# Designing a nanobody against a 2'-5' RNA ligase

The target is a 2'-5' RNA ligase from Burkholderiales: MANAQQILTLEVKDKKIQDLFVDLRSRFNRVGKIPSSPHVTIRGPYKTAVSSRRSKQIMQRLSHEPKLRLSGVGRFELADCHVVYLSVQGEALRKVWWKPDFPINQFGFNPHITVFKGDKASADRVFDALTQFSVECPIELFELRVDVIGQGALNFEN

The starting binder is a nanobody, numbered sequentially along its chain: QVQLQESGGGLVQAGGSLRLSCAASGISIKNAAMAWYRQTPGKQRERIAIIKTNGKTDYVDSVKGRFTISRDDAKNTMYLQMNSLIPEDTAVYYCNLARLGNSGYENFWGRGTQVTVSS

All structures and outcomes described here are computed by a prediction model rather than measured, and may not reflect real binding.

Round 1. Once Tyr105→Leu is introduced in CDR3, the predicted interaction strengthens greatly. The tyrosine lies against target Lys16, Asp19, Leu20, Asp23 and Phe133, hydrogen-bonding to Asp23. With leucine the binder shifts: the side chain rests on Leu20, Arg27 and Phe133, while its backbone bonds to Asp23 and Arg27. Binder Asn31, Lys52 and Thr53 gain hydrogen bonds to target Ser134, Thr131 and Glu136 respectively, and framework Gln44 and Arg47 release target Arg125 and Asp128. A compact nonpolar side chain probably lets CDR3 settle better between the target's helix and Phe133. This design becomes the incumbent, the best so far, on which the next edits are made.

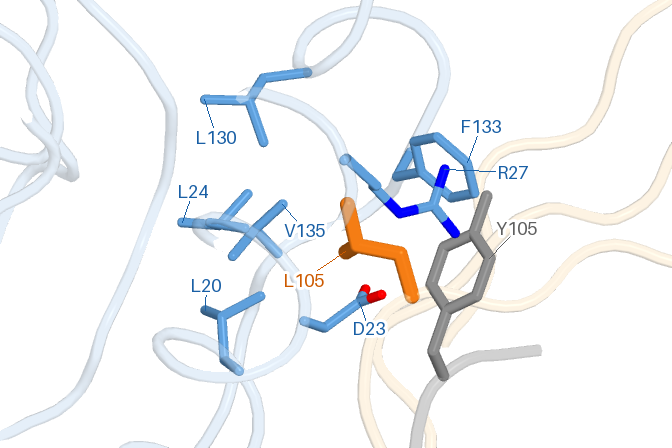
Tyr105→Leu near target Leu20, Asp23, Arg27 and Phe133, with the old binder laid onto the new pose, the old side chain gray, the new one orange and target residues blue. Dashes in these pictures mark polar contacts in a single prediction; the text goes by what most predictions agree on, which may be fewer bonds.

Round 2. According to the prediction, Leu105→Asp/Glu106→Leu makes the binder much worse at holding the target. The model cannot place the variant reliably, so there are no new contacts to read. Binder Glu106 only grazes target Phe133, whereas Leu105 is well engaged. Putting a carboxylate beside target Leu20, Phe133 and the acidic Asp23 is the likelier problem, although the two edits are not separated. Neither is kept.

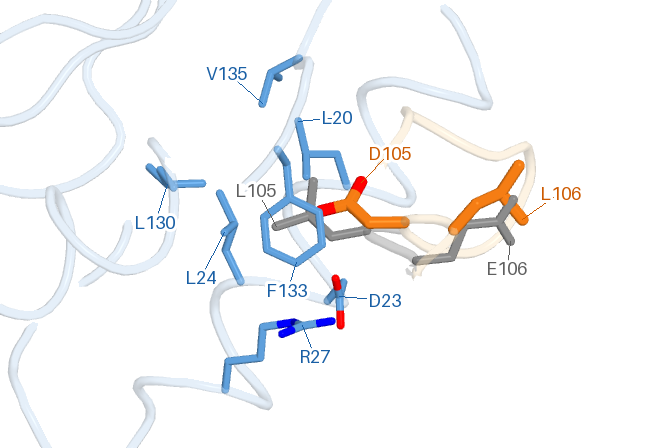
Leu105→Asp/Glu106→Leu laid onto the earlier design's pose, near target Leu20, Asp23, Arg27 and Phe133.

Round 3. Following Ala32→Tyr/Arg99→Lys, the complex shows severely impaired predicted binding, and its arrangement becomes uncertain. In the incumbent, Ala32 of CDR1 just brushes target Ser134, and Arg99 of CDR3 brushes Phe133 and Ser134. Such light contacts do not explain the loss. A bulky ring may crowd the binder's loops, or lysine may fail to supply support that arginine gives them. The incumbent stands.

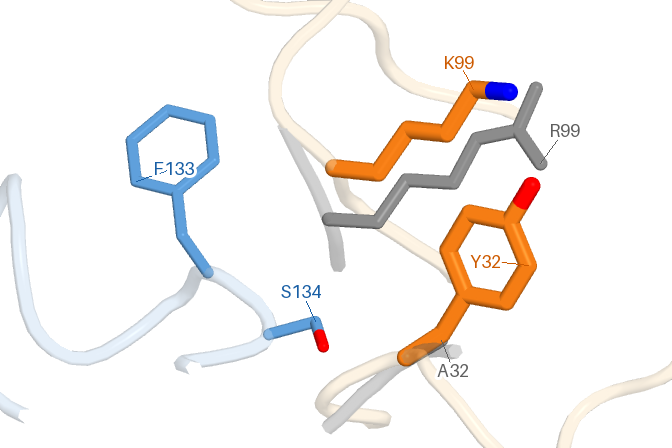
Ala32→Tyr/Arg99→Lys beside target Phe133 and Ser134.

Round 4. Asn54→Asp leaves predicted affinity about level with the incumbent's. This CDR2 position has no lasting contact with the target as either an amide or a carboxylate. The added negative charge presumably meets only solvent, where it costs and earns little. Asn54 is retained.

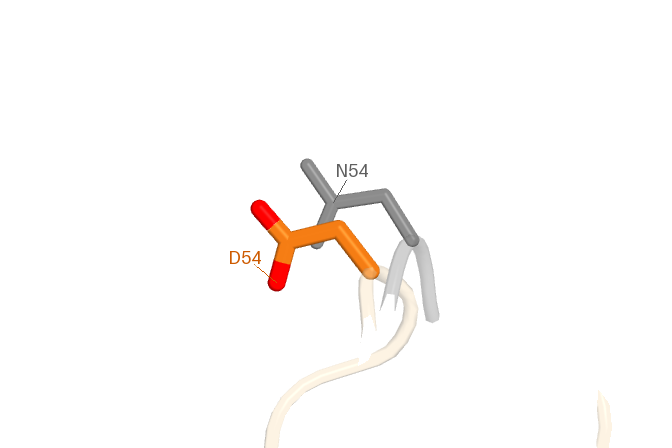
Asn54→Asp, with no target residue close enough to be drawn.

Round 5. Once Gly101→Ser/Asn102→Asp is introduced, the modelled interaction weakens sharply, and no dependable binding geometry emerges. Both original CDR3 residues skim target Lys16, and Asn102 also skims Asp19. Glycine permits backbone angles that serine finds costly, and a new aspartate could be repelled by target Asp19. Either effect might unsettle the loop, and the pair is discarded.

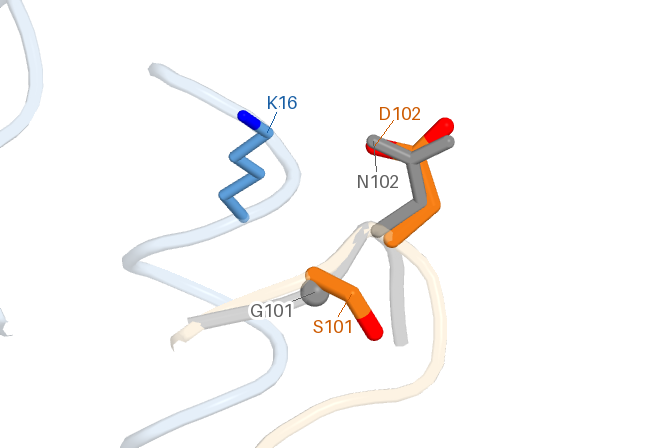
Gly101→Ser/Asn102→Asp near target Lys16.

Round 6. According to the prediction, Ala32→Ser makes the binder worse at holding the target. Both side chains make only a glancing contact with target Ser134, so the contacts offer no explanation. Taken with round 3, the result suggests that this CDR1 position prefers a small nonpolar residue, perhaps for the sake of the loop's own shape. Ala32 stays.

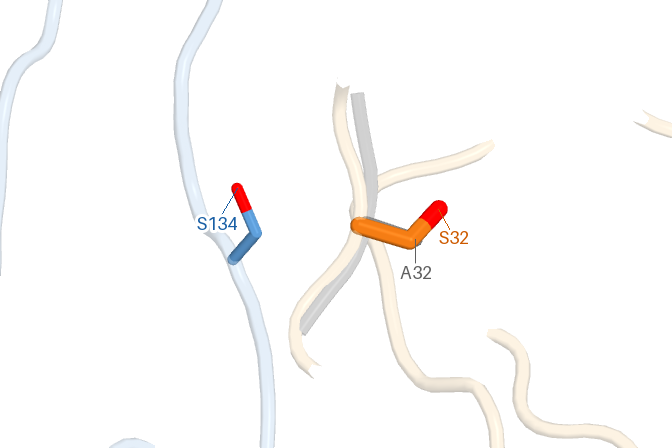
Ala32→Ser beside target Ser134.

Round 7. Following Thr53→Tyr/Arg99→Glu, computed binding is greatly impaired. Thr53 in CDR2 touches and hydrogen-bonds to target Glu136; the tyrosine instead lies along Gln132, Phe133 and Ser134. Glu99 brushes only Phe133, where arginine also reaches Ser134. Binder Asn31 rearranges against Ser134 and Ala33 gains contact with Gln132, but Lys52 loses its bond to the target's Thr131 backbone, and Ala98 its backbone pairing with Ser134. The added surface contact apparently cannot repay those hydrogen bonds. Neither edit can be singled out, and both are dropped.

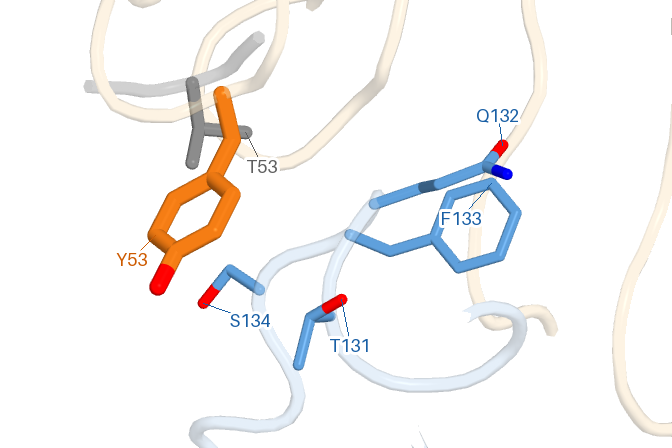
Thr53→Tyr near target Thr131, Gln132, Phe133 and Ser134, with the old binder laid onto the new pose.

Round 8. Gly101→Phe/Asn107→Ser brings predicted affinity far below the incumbent's, and leaves the binder's placement unresolved. In CDR3, Gly101 hardly meets target Lys16, while Asn107 rests on Phe133. Phenylalanine adds bulk and restricts the backbone, and the shorter serine may cover Phe133 less well. This round and round 5 both replace Gly101, which hints that the glycine matters, but each carries a second edit. The incumbent is unchanged.

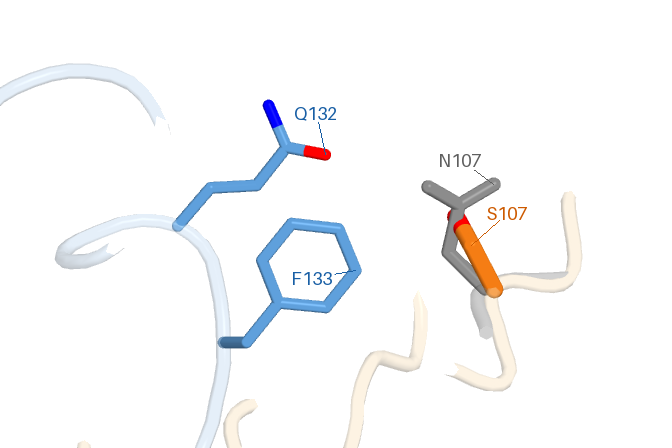
Asn107→Ser near target Gln132 and Phe133, with the variant laid onto the earlier design's pose.

Round 9. Once Asn102→Leu is introduced, the predicted interaction weakens drastically, and the model no longer settles on a complex. Here a single edit is responsible, even though binder Asn102 is only in marginal contact with target Lys16 and Asp19. Those charged neighbours offer leucine little. Since the variant carrying aspartate also fares badly, a neutral amide may best suit this part of CDR3 and its surroundings. Asn102 remains.

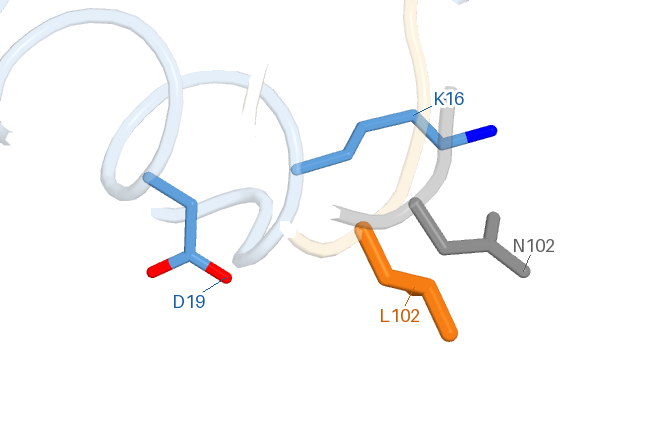
Asn102→Leu near target Lys16 and Asp19.

Round 10. According to the prediction, Ala33→Asn/Ile50→Ser makes the binder better at holding the target. Ala33 in CDR1 simply sits against target Phe133 and Ser134. Asparagine keeps those contacts, adds Gln132, and hydrogen-bonds to the backbone of Thr131, Gln132 and Phe133. In CDR2, Ile50 touches target Gln132, but serine makes no steady contact. An amide is well suited to the exposed backbone where a helix ends, and the smaller Ser50 may give it room. Their separate contributions are unknown, and both are carried into the new incumbent.

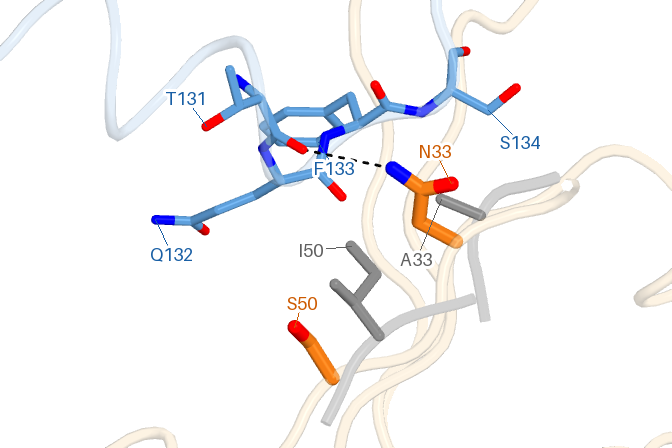
Ala33→Asn/Ile50→Ser beside target Thr131, Gln132, Phe133 and Ser134.

Round 11. Following Leu100→Tyr/Leu105→Ile, the complex shows heavily impaired predicted binding, with no trustworthy structure to inspect. Binder Leu100 nestles among target Lys16, Leu20, Val135 and Cys137 and pairs its backbone with Ser134, while Leu105 covers Leu20, Arg27 and Phe133. The edits thus reshape both CDR3 leucines that meet this largely nonpolar patch, plausibly spoiling the fit. Neither is adopted.

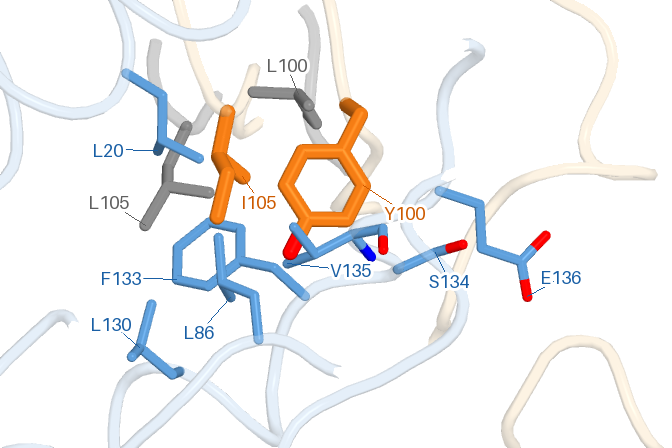
Leu100→Tyr/Leu105→Ile laid onto the earlier design's pose, near target Leu20, Leu130, Phe133 and Val135.

Round 12. Leu105→Ile on its own greatly diminishes predicted affinity relative to the incumbent. Isoleucine still reaches target Leu20 and Phe133, but loses the contact with Arg27 and the backbone's hydrogen bonds to Asp23 and Arg27. Binder Leu100 trades target Cys137 for Phe133, and Asn33 loses its bonds to Thr131 and Gln132. Isoleucine is as large and as oily as leucine but branches nearer the backbone, so shape appears to be decisive. Leu105 is kept.

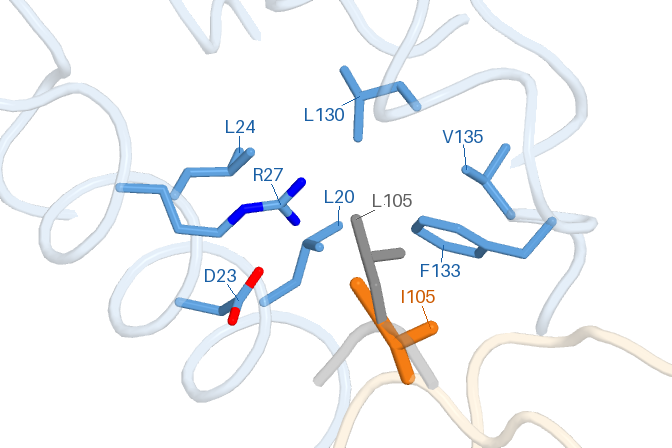
Leu105→Ile near target Leu20, Asp23, Leu24, Arg27 and Phe133.

Round 13. Once Leu105→Glu is introduced, the computed interaction becomes much weaker. The binder adopts a different pose, in which the glutamate has no stable contact with the target. Target Arg27 might seem to invite a salt bridge, but the site also holds Leu20, Phe133 and the acidic Asp23. Burying a carboxylate there is probably too costly, in keeping with round 2. The edit is set aside.

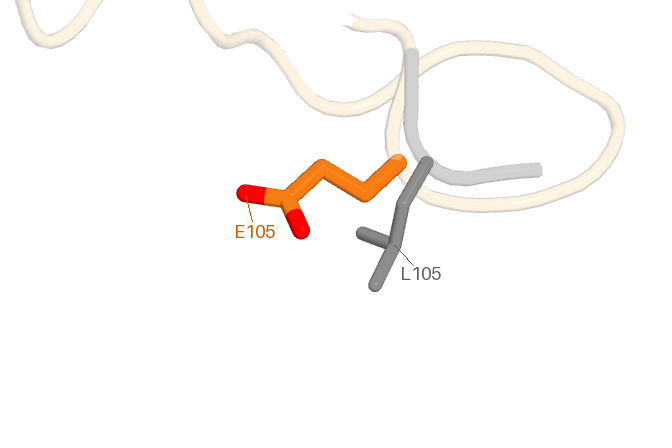
Leu105→Glu with the old binder laid onto the new pose, and no target residue close enough to be drawn.

Round 14. According to the prediction, Leu105→Arg/Asn107→Tyr makes the binder far worse at holding the target, and its position cannot be assigned with confidence. Both original residues lean on target Phe133. Arginine could in principle pair with target Asp23, but it would bring a long, charged chain next to Arg27 and into leucine's nonpolar site. Tyrosine may add crowding at Phe133. The two effects cannot be told apart, and the incumbent stands.

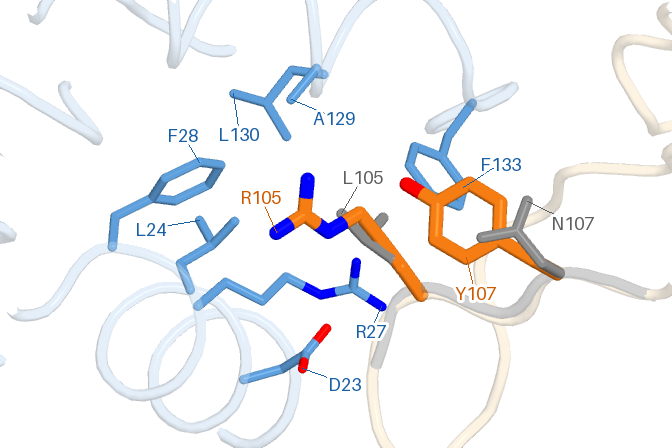
Leu105→Arg/Asn107→Tyr laid onto the earlier design's pose, near target Asp23, Leu24, Arg27 and Phe133.

Round 15. Following Leu105→Tyr, predicted binding is strongly impaired, and the model finds no convincing way to seat the binder. The edit restores the starting residue, now alongside binder Asn33 and Ser50. As in round 1, leucine outperforms tyrosine, probably because the large ring does not suit the space between target Leu20, Arg27 and Phe133. The edit is not carried forward.

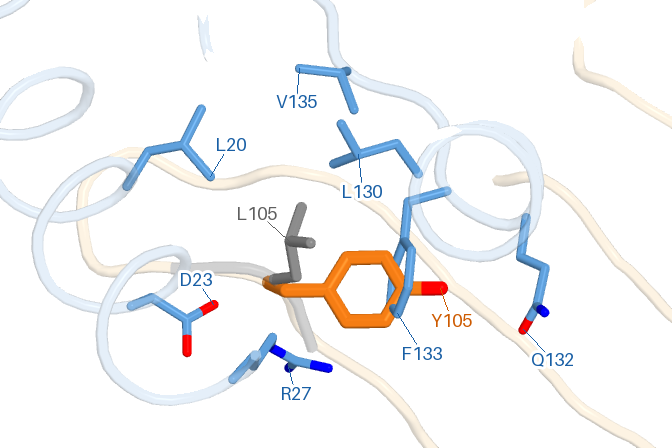
Leu105→Tyr laid onto the earlier design's pose, near target Leu20, Asp23, Arg27 and Phe133.

Round 16. Leu100→Tyr/Gly104→Arg lowers predicted affinity far beneath the incumbent's. Tyr100 keeps the contacts with target Leu20 and Cys137 and the backbone pairing with Ser134. It gains a hydrogen bond to the Lys16 backbone but no longer packs against Lys16 or Val135. Binder Gly104 grazes target Asp19, Leu20 and Asp23; arginine grazes only Asp23 and forms no salt bridge, while binder Ser103 comes to rest on Asp19. Poorer nonpolar packing or the loss of a flexible glycine could each account for the result. Both edits are dropped.

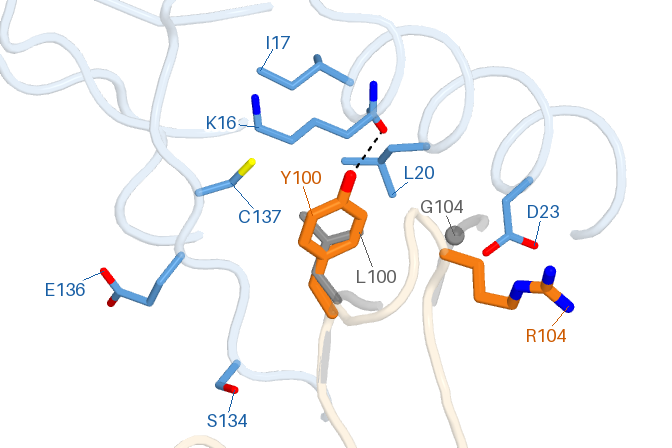
Leu100→Tyr/Gly104→Arg near target Lys16, Leu20, Asp23, Ser134 and Cys137.

The best design overall is the incumbent from round 10, which carries Ala33→Asn/Ile50→Ser/Tyr105→Leu. Its interface is modelled with confidence, and it is predicted to bind far better than the starting nanobody.

Its sequence is: QVQLQESGGGLVQAGGSLRLSCAASGISIKNANMAWYRQTPGKQRERIASIKTNGKTDYVDSVKGRFTISRDDAKNTMYLQMNSLIPEDTAVYYCNLARLGNSGLENFWGRGTQVTVSS

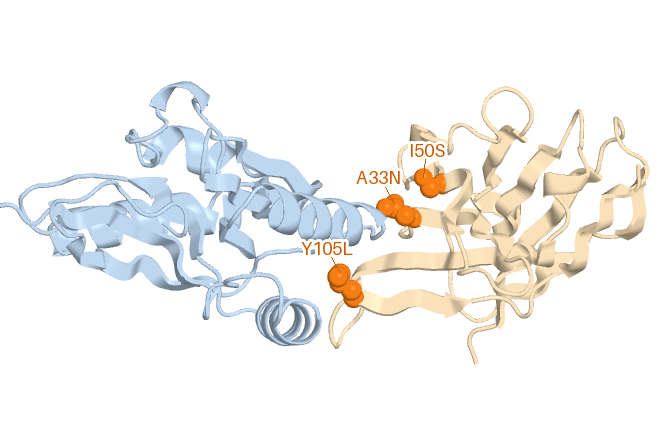
The whole final complex, with the target pale blue, the binder pale orange and the side chains that differ from the start shown as orange spheres.

The predictions favor a binder that covers the nonpolar patch formed by target Leu20, Phe133, Val135 and Cys137 with closely fitting aliphatic side chains. The clearest preference is for leucine at binder position 105, with its backbone bonded to target Asp23 and Arg27. Leu100 covers the other end of the patch, although it is never varied alone, and binder Ala98 and Asn107 also rest on Phe133.

They also favor hydrogen bonds along the target's Thr131 to Ser134 stretch. Binder Asn33, accompanied by the small Ser50, offers an amide to the exposed backbone. Binder Lys52 bonds to the Thr131 backbone, and the backbones of Asn31, Ala98 and Leu100 engage Ser134.

What the predictions disfavor is charge, an aromatic ring or branching near the backbone at binder position 105. They also argue for keeping Ala32 and Asn102, which matter despite their faint contacts, and, on the weaker evidence of paired edits, Thr53, Arg99, Gly101 and Gly104. Binder position 54 accepts aspartate with little predicted effect.